# Binding the PilT protein domain protein

Target, a bacterial PilT protein domain protein: MYLIDTNVISEARKGDRSNAGVRQFFREAVESGAPCFVSSITIGEIQRGISLCNHRGDQKQGLILQAWLDSVLENYASNILPFCKDCAQLWGHLCSPDTTNIIDKQLAATALCYDLTVVTRNVRHVAGTGVRVLDPFN

Starting minibinder: DKEVERKLKEAEKVYEKAAKKHKDKFSKLLKKASSDKDRADILEEERKEKSKIYIAYLEVKRVIRFDELIRQVENKNGKKNQ

Predicted structure:
């Protein structure tokens, strides 16, 4: 079962132009009935991108990103996982003593708590956490 | 740990029973569907309820696994086992 990272969801937006491995991954997940989840942290990352566009006065890109966020919220509706107390405690342990890749470690902590495989391009960013990782881009 | 594995097996059995009950419920509802719109509405509710059942199972597993998971991460971070 899968926890989908922001970079994979972003690639999937390209439809037929998206990476062939990413298309294959989603096709196989649908065929096997394997559930795909999204972290609430990913929702926050997308919202941060919208806010940055608005602060820079780039309203056109802000509206494009808002439409994307709306589609993610609709497509993953019941499959958005919280960053709960257990995830937070585990995350604190993962960020000590090495404080790098804090956001990626939040994703790893979520996946570890819920016994999920992280689907991401950035395998190195969660390496050493013990989380199962799949890079669909290959 | 054998106690963790025993609890995980019990949780899986509870989930499988709930998943079967859910499948049987919606099989009956789909047989009674009177239109394509009625069928589509039933399938949407089926997906939502299936997701709730699966997430409840994930939450039970999280609770069962948490202490062992923390110990594993502490050992990997080089914290002393004293």
């Amino acid at each position: 079962m899968y926890l989908i990272d922001t970079n994979v969801i972003s690639e999937a937006r390209k439809g037929d132009r998206s990476n062939a491995g990413v298309r294959q991954f989603f096709r196989e997940a649908v065929e096997s009935g394997a559930p795909c989840f999204v972290s609430s942290i990913t929702i926050g990352e997308i919202q941060r991108g919208i806010s940055l566009c608005n602060h820079r006065g780039d309203q056109k890109q802000g509206l494009i990103l808002q439409a994307w966020l709306d589609s993610v919220l609709e497509n993953y509706a019941s499959n958005i996982l919280p960053f709960c107390k257990d995830c937070a405690q585990l995350w604190g342990h993962l960020c000590s003593p090495d404080t790098t890749n804090i956001i990626d470690k939040q994703l790893a902590a979520t996946a570890l708590c819920y016994d999920l495989t992280v689907v991401t391009r950035n395998v190195r960013h969660v390496a050493g956490t013990g989380v199962r990782v799949l890079d669909p881009f290959n | 740990d054998k106690e963790v594995e025993r609890k995980l097996k019990e949780a899986e059995k509870v989930y499988e029973k709930a998943a079967k009950k859910h499948k049987d419920k919606f099989s009956k509802l789909l047989k009674k569907a009177s239109s394509d719109k009625d069928r589509a509405d039933i399938l949407e509710e089926e997906r939502k309820e299936k997701s709730k059942i699966y997430i409840a199972y994930l939450e039970v597993k999280r609770v069962i696994r948490f202490d062992e998971l923390i110990r594993q991460v502490e050992n990997k971070n080089g914290k002393k086992n004293q």

All structures and binding effects described here are computed predictions, not measurements.

## Around target D86 and H93

Binder F66 rests against target D86 and Q89, and binder I70 against target L90 and H93. Does F66A/I70Y give better predicted affinity than the starting design, our initial reference?

Result: No, much poorer predicted affinity, with no reliable pose. Alanine removes a broad ring and tyrosine may crowd its neighbours, so either substitution could be responsible.

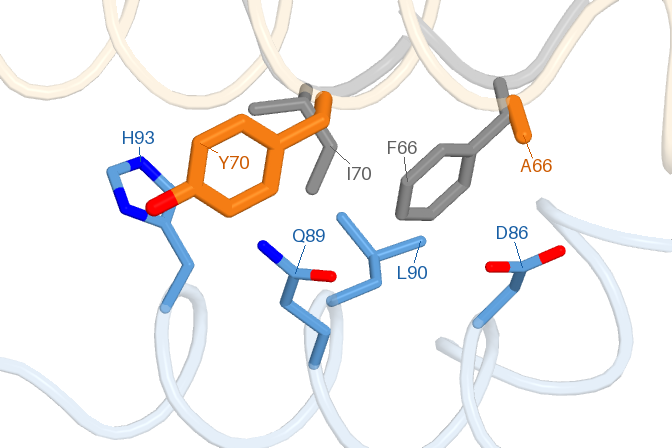
F66A/I70Y beside target D86, Q89, L90 and H93, with old side chains gray, new ones orange and target residues blue. These views use one predicted model apiece and draw its polar contacts as dashes; the discussion ignores those that don't recur across predictions.

Binder R62 forms a salt bridge with target D86 and lies against C84, C113 and Y114, while binder E74 touches target H93. What is R62Y/E74H likely to do to binding?

Result: It is predicted to diminish binding greatly. The mutant cannot be placed with confidence, perhaps because tyrosine lacks the charge to pair with target D86.

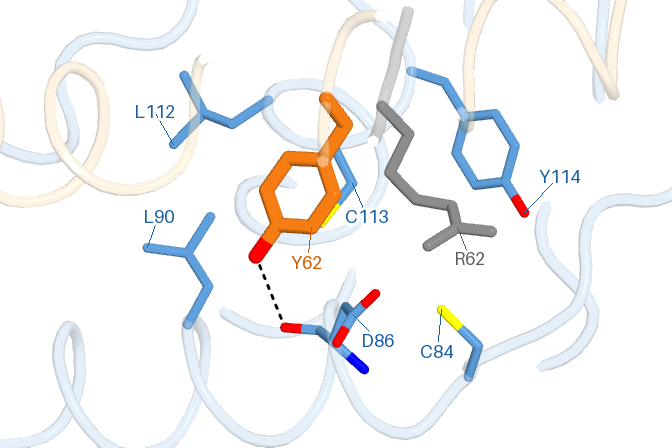
R62Y among target C84, D86, C113 and Y114.

Binder D67, in the second helix, and K79, in a loop, make no lasting target contact. Should we worry that D67P/K79L might wreck binding?

Result: No, it is expected to enhance binding, and this mutant becomes the reference. Neither new residue engages the target steadily, and contacts with target L94 and S96 disappear. The contacts do not explain the gain, and proline usually strains a helix.

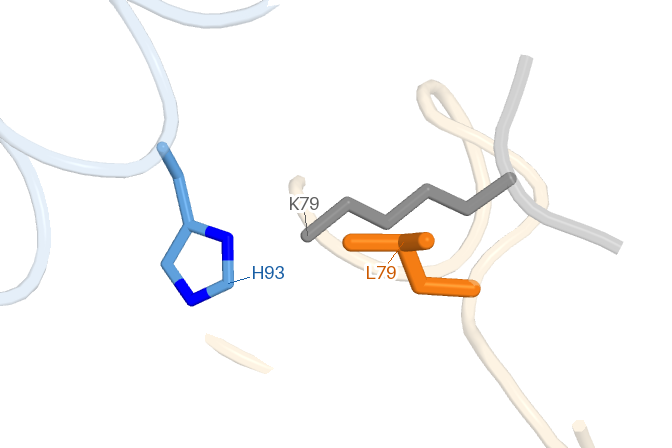
K79L shown with target H93.

## Target F37 and the stretch from L112 to D115

Binder I55 and L58 both lean on target F37, and L58 also meets target Y114 and L116. Is I55S/L58I predicted to bind more tightly than the reference?

Result: No, modelled binding is essentially unchanged, and the reference stays. Binder S55 hydrogen-bonds to the backbone of target S78, while binder I58 meets target F37, L81 and Y114. These contacts may offset packing lost here and elsewhere.

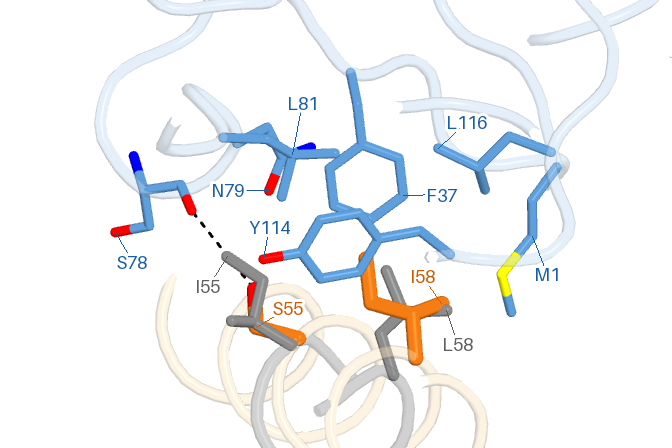
I55S/L58I with target F37, S78, L81, Y114 and L116.

Binder R65 makes a salt bridge to target D115 and a hydrogen bond to the L112 backbone; binder E74 touches target H93. Would R65V/E74D be predicted to improve on the reference?

Result: No, a large step backward in the prediction. Binder D74 hydrogen-bonds to target H93, but binder V65 has no stable contact. Valine probably lacks both the reach and the charge this site needs.

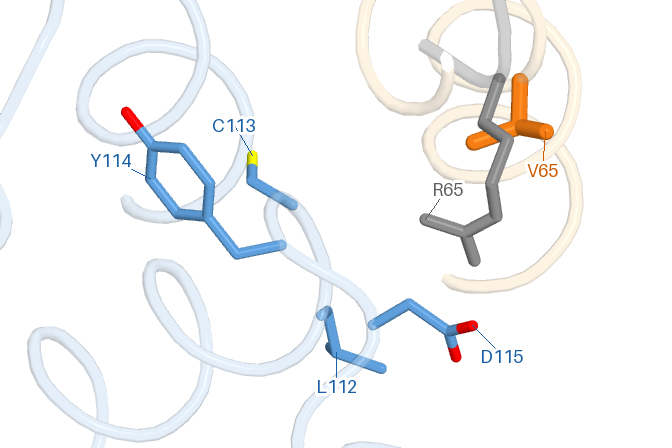
R65V opposite target L112, C113, Y114 and D115.

Binder L69 sits against target L112, and binder E74 against target H93. Does L69R/E74L give the target a stronger partner than the reference?

Result: No, a weaker one is predicted. Binder L74 still touches target H93. Binder R69 bonds to target D115 and the L112 backbone, while binder R65 loses its own bond to that backbone, suggesting that the arginines compete.

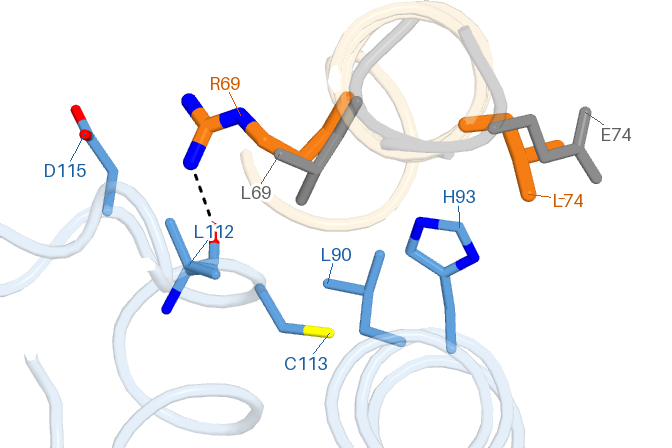
L69R/E74L near target H93, L112 and D115.

Binder K48 has no regular target contact, whereas binder R62 pairs with target D86 and lies along C84, C113 and Y114. Does K48T/R62A give better affinity than the reference?

Result: No, computed affinity is far poorer, and no convincing complex emerges. Losing arginine's charge and long stem is the likelier cause, although neither substitution is tested alone.

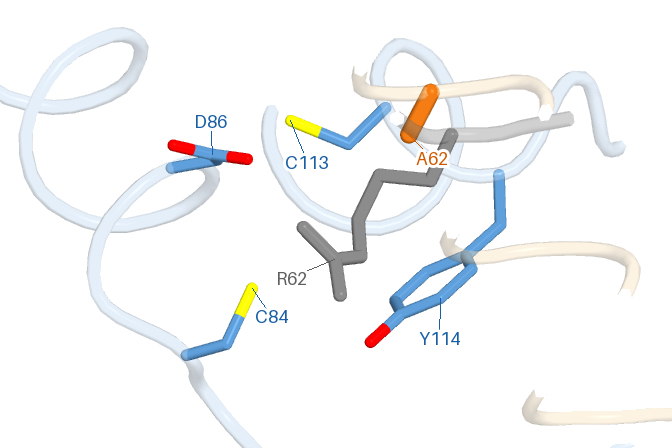
R62A facing target C84, D86, C113 and Y114.

In the reference, binder L69 and E74 contact target L112 and H93, respectively. What is L69Y/E74D likely to do to binding?

Result: A sharp decline is predicted. Binder Y69 reaches target L90 and L112, and binder D74 trades packing on target H93 for a hydrogen bond. These contacts offer no clear reason for so large a loss.

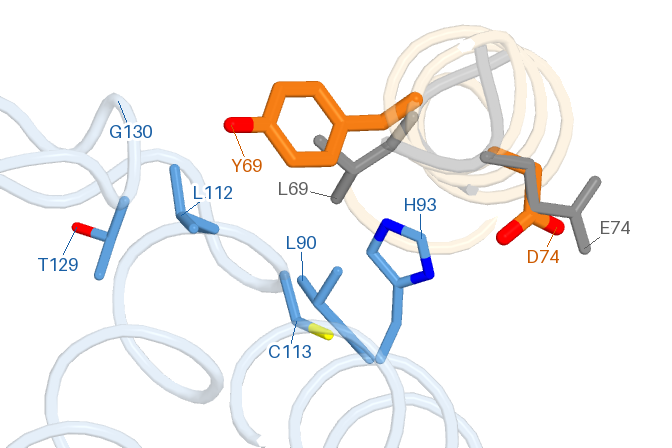
L69Y/E74D alongside target L90, H93 and L112.

## The patch at target M1, P35 and F37

Binder Y54 covers target M1, P35 and F37, while binder E68 has no steady partner on the target. Is there reason to fear that Y54D/E68S will spoil binding?

Result: No, predicted binding improves greatly, and this mutant, which retains D67P/K79L, becomes the reference. Binder D54 touches only target P35, and binder S68 stays unengaged. Binder R47 gains a hydrogen bond to the backbone of the target's E74. Removing the ring may let the helix settle differently, though either substitution could contribute.

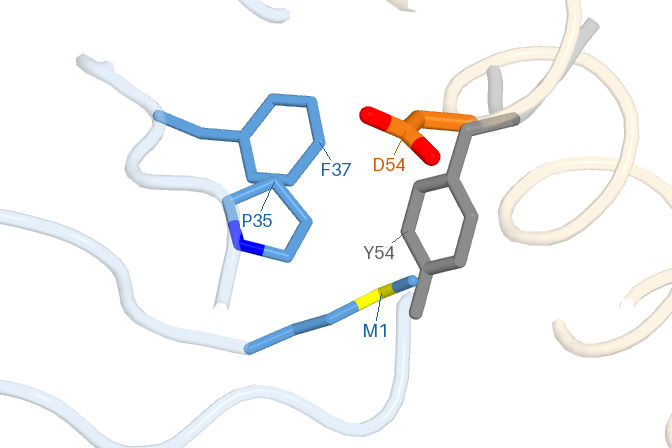
Y54D beside target M1, P35 and F37.

Binder D54 now touches target P35, and binder K61 lies against target D115, forming a salt bridge. Does D54V/K61R make a stronger partner for the target?

Result: No, it is modelled as a weaker one. Binder V54 spreads over target M1, P35 and F37, and binder R61 keeps the salt bridge, but binder R47 loses its hydrogen bond. The added packing apparently does not make up for what is lost.

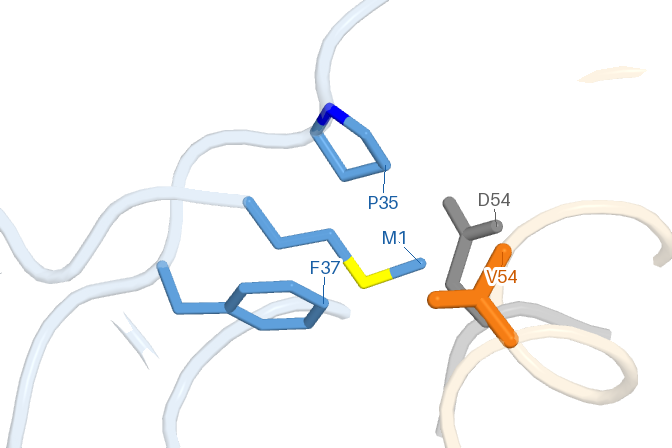
D54V with target M1, P35 and F37.

Binder D54 and E74 meet target P35 and H93, respectively. Does D54F/E74Y bind more tightly than the reference?

Result: No, predicted binding is much weaker. Binder F54 covers target M1, P35 and F37, and binder Y74 stays against target H93. However, binder Y15 and Y57 let go of target M1, and binder R47 loses its hydrogen bond. The ring at position 54 may displace these neighbours.

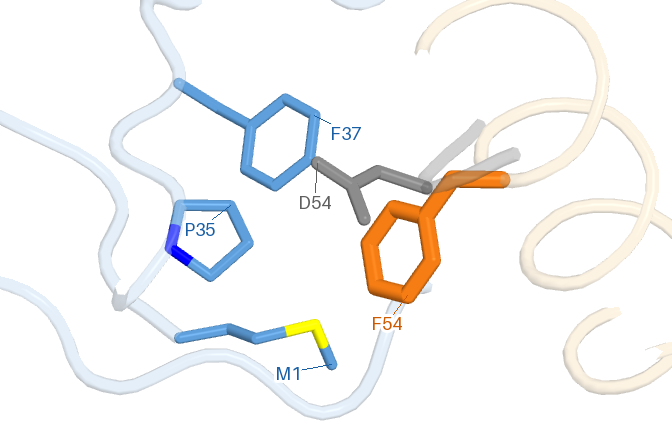
D54F next to target M1, P35 and F37.

## The target's acidic residues D86 and D115

Binder K61 and R65 both form salt bridges with target D115, and R65 also bonds to the target's L112 backbone. Would K61M/R65M be an improvement on the reference?

Result: No, a major setback is predicted. Binder M65 still rests on target D115, while binder M61 only grazes it. Methionine is long but neutral, so length alone seems insufficient here.

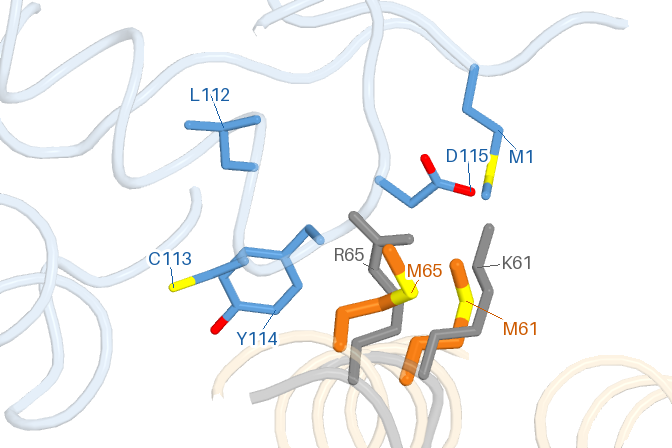
K61M/R65M around target L112 and D115.

Binder R62 pairs with target D86, and binder R65 with target D115. Does R62E/R65F give better affinity than the reference?

Result: No, expected affinity is far poorer, with no dependable pose. Glutamate would put a negative charge near target D86, and phenylalanine cannot form a salt bridge, so both anchors probably fail.

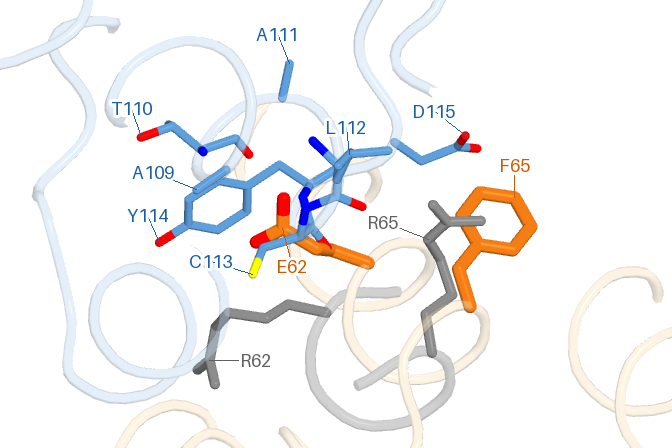
R62E/R65F, overlaid on the reference pose, with target L112, C113, Y114 and D115.

Besides pairing with target D86, binder R62 touches target C113 and Y114; binder F66 lies on target D86 and Q89. What is R62N/F66H likely to do to binding?

Result: It is expected to weaken binding severely, and the mutant's placement is uncertain. Asparagine is short and neutral, and histidine is more polar than phenylalanine, so charge pairing and packing may both suffer.

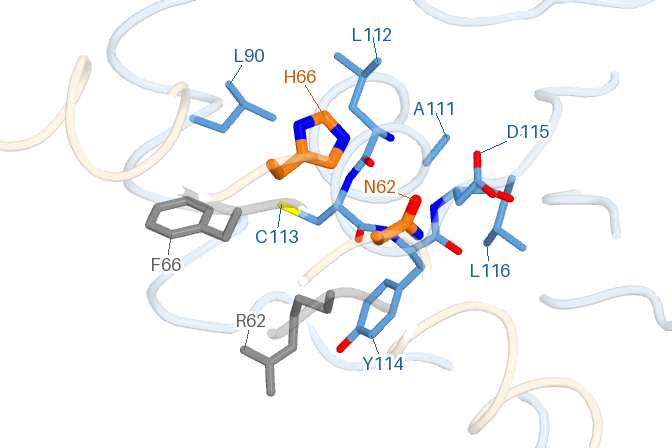
R62N/F66H, overlaid on the reference pose, with target L90, C113 and Y114.

Binder Y57 rests on target M1, while binder R65 holds target D115 and the L112 backbone. Should we be concerned that Y57Q/R65E might ruin binding?

Result: Yes, binding is predicted to worsen greatly. Binder Q57 scarcely reaches target M1, and binder E65 brings a negative charge close to target D115. Attraction has probably turned into repulsion.

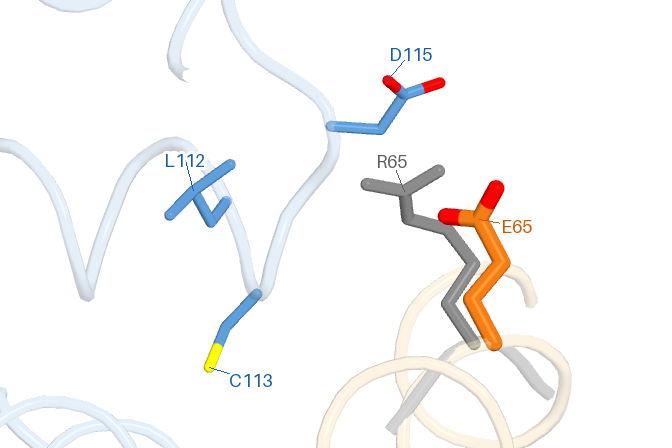
R65E near target L112, C113 and D115.

Binder R65 bonds to target L112 and D115, and binder F66 contacts target D86 and Q89. Does R65N/F66D offer the target a stronger partner?

Result: No, a far weaker one is predicted, without a trustworthy pose. Asparagine cannot keep the salt bridge, and aspartate gives up the ring and may repel target D86.

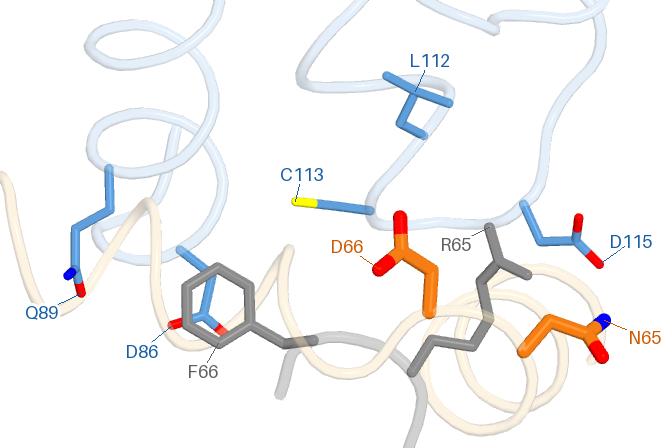
R65N/F66D, overlaid on the reference pose, with target D86, Q89, L112 and D115.

## The rim at target H93 and S96

Binder E10, in the first helix, has no consistent target contact, and binder N77 only brushes target H93 and S96. Does E10A/N77Q bind more tightly than the reference?

Result: No, computed binding is about the same, so the reference stands. Binder A10 remains unengaged. Binder Q77 hydrogen-bonds to the backbones of target H93 and S96 and to the histidine's side chain. Such bonds may merely replace ones made with water.

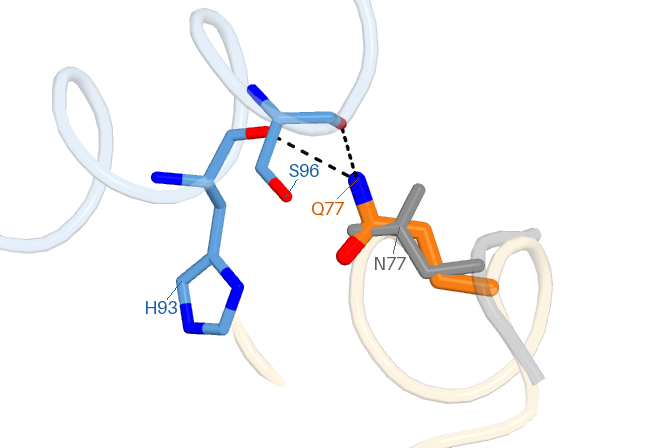
N77Q beside target H93 and S96.

## The whole interface

The best design overall carries Y54D/D67P/E68S/K79L and has a confidently modelled interface. It is predicted to bind far better than the starting design.

Its sequence: DKEVERKLKEAEKVYEKAAKKHKDKFSKLLKKASSDKDRADILEEERKEKSKIDIAYLEVKRVIRFPSLIRQVENKNGLKNQ

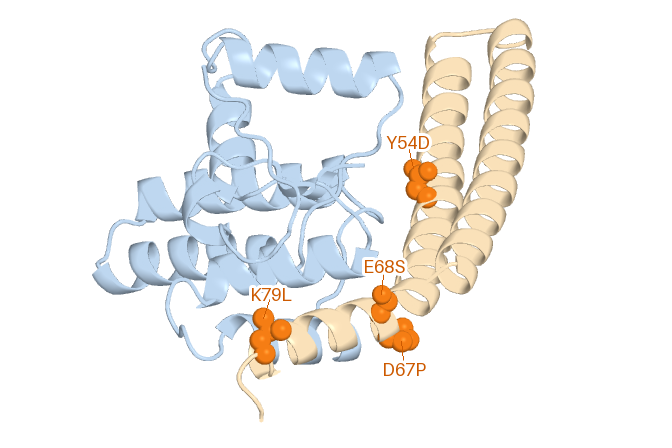
The final complex, with the target pale blue, the binder pale orange and the side chains of Y54D/D67P/E68S/K79L as orange spheres.

## What this target wants from a binder

The predictions favor a helix that presents long, positive side chains to the target's acidic residues: binder R62 to target D86, and binder R65, supported by K61, to target D115. Every mutant that replaces either arginine fares far worse. Substitutions always come in pairs, however, so each position's role is an inference.

Around these charges, the predictions favor keeping nonpolar packing. Binder F66, I70 and V73 cover the target surface from D86 to H93, and every mutant lacking F66 loses its reliable pose. Binder I55 and L58 meet target F37, where I55S/L58I is tolerated, and binder Y15 and Y57 rest on target M1. Polar binder residues R47, S51 and E59 add hydrogen bonds to target E74, N79 and Y114, respectively.

At binder position 54, designs with a small, charged aspartate outrank those with tyrosine, valine or phenylalanine, despite touching less of the target's patch. Binder L69 and E74 are safest retained, since no mutant altering them improves predicted binding, and extra hydrogen bonds from position 77 bring no evident benefit. Above all, the predictions argue against neutral or acidic side chains at binder positions 62 and 65.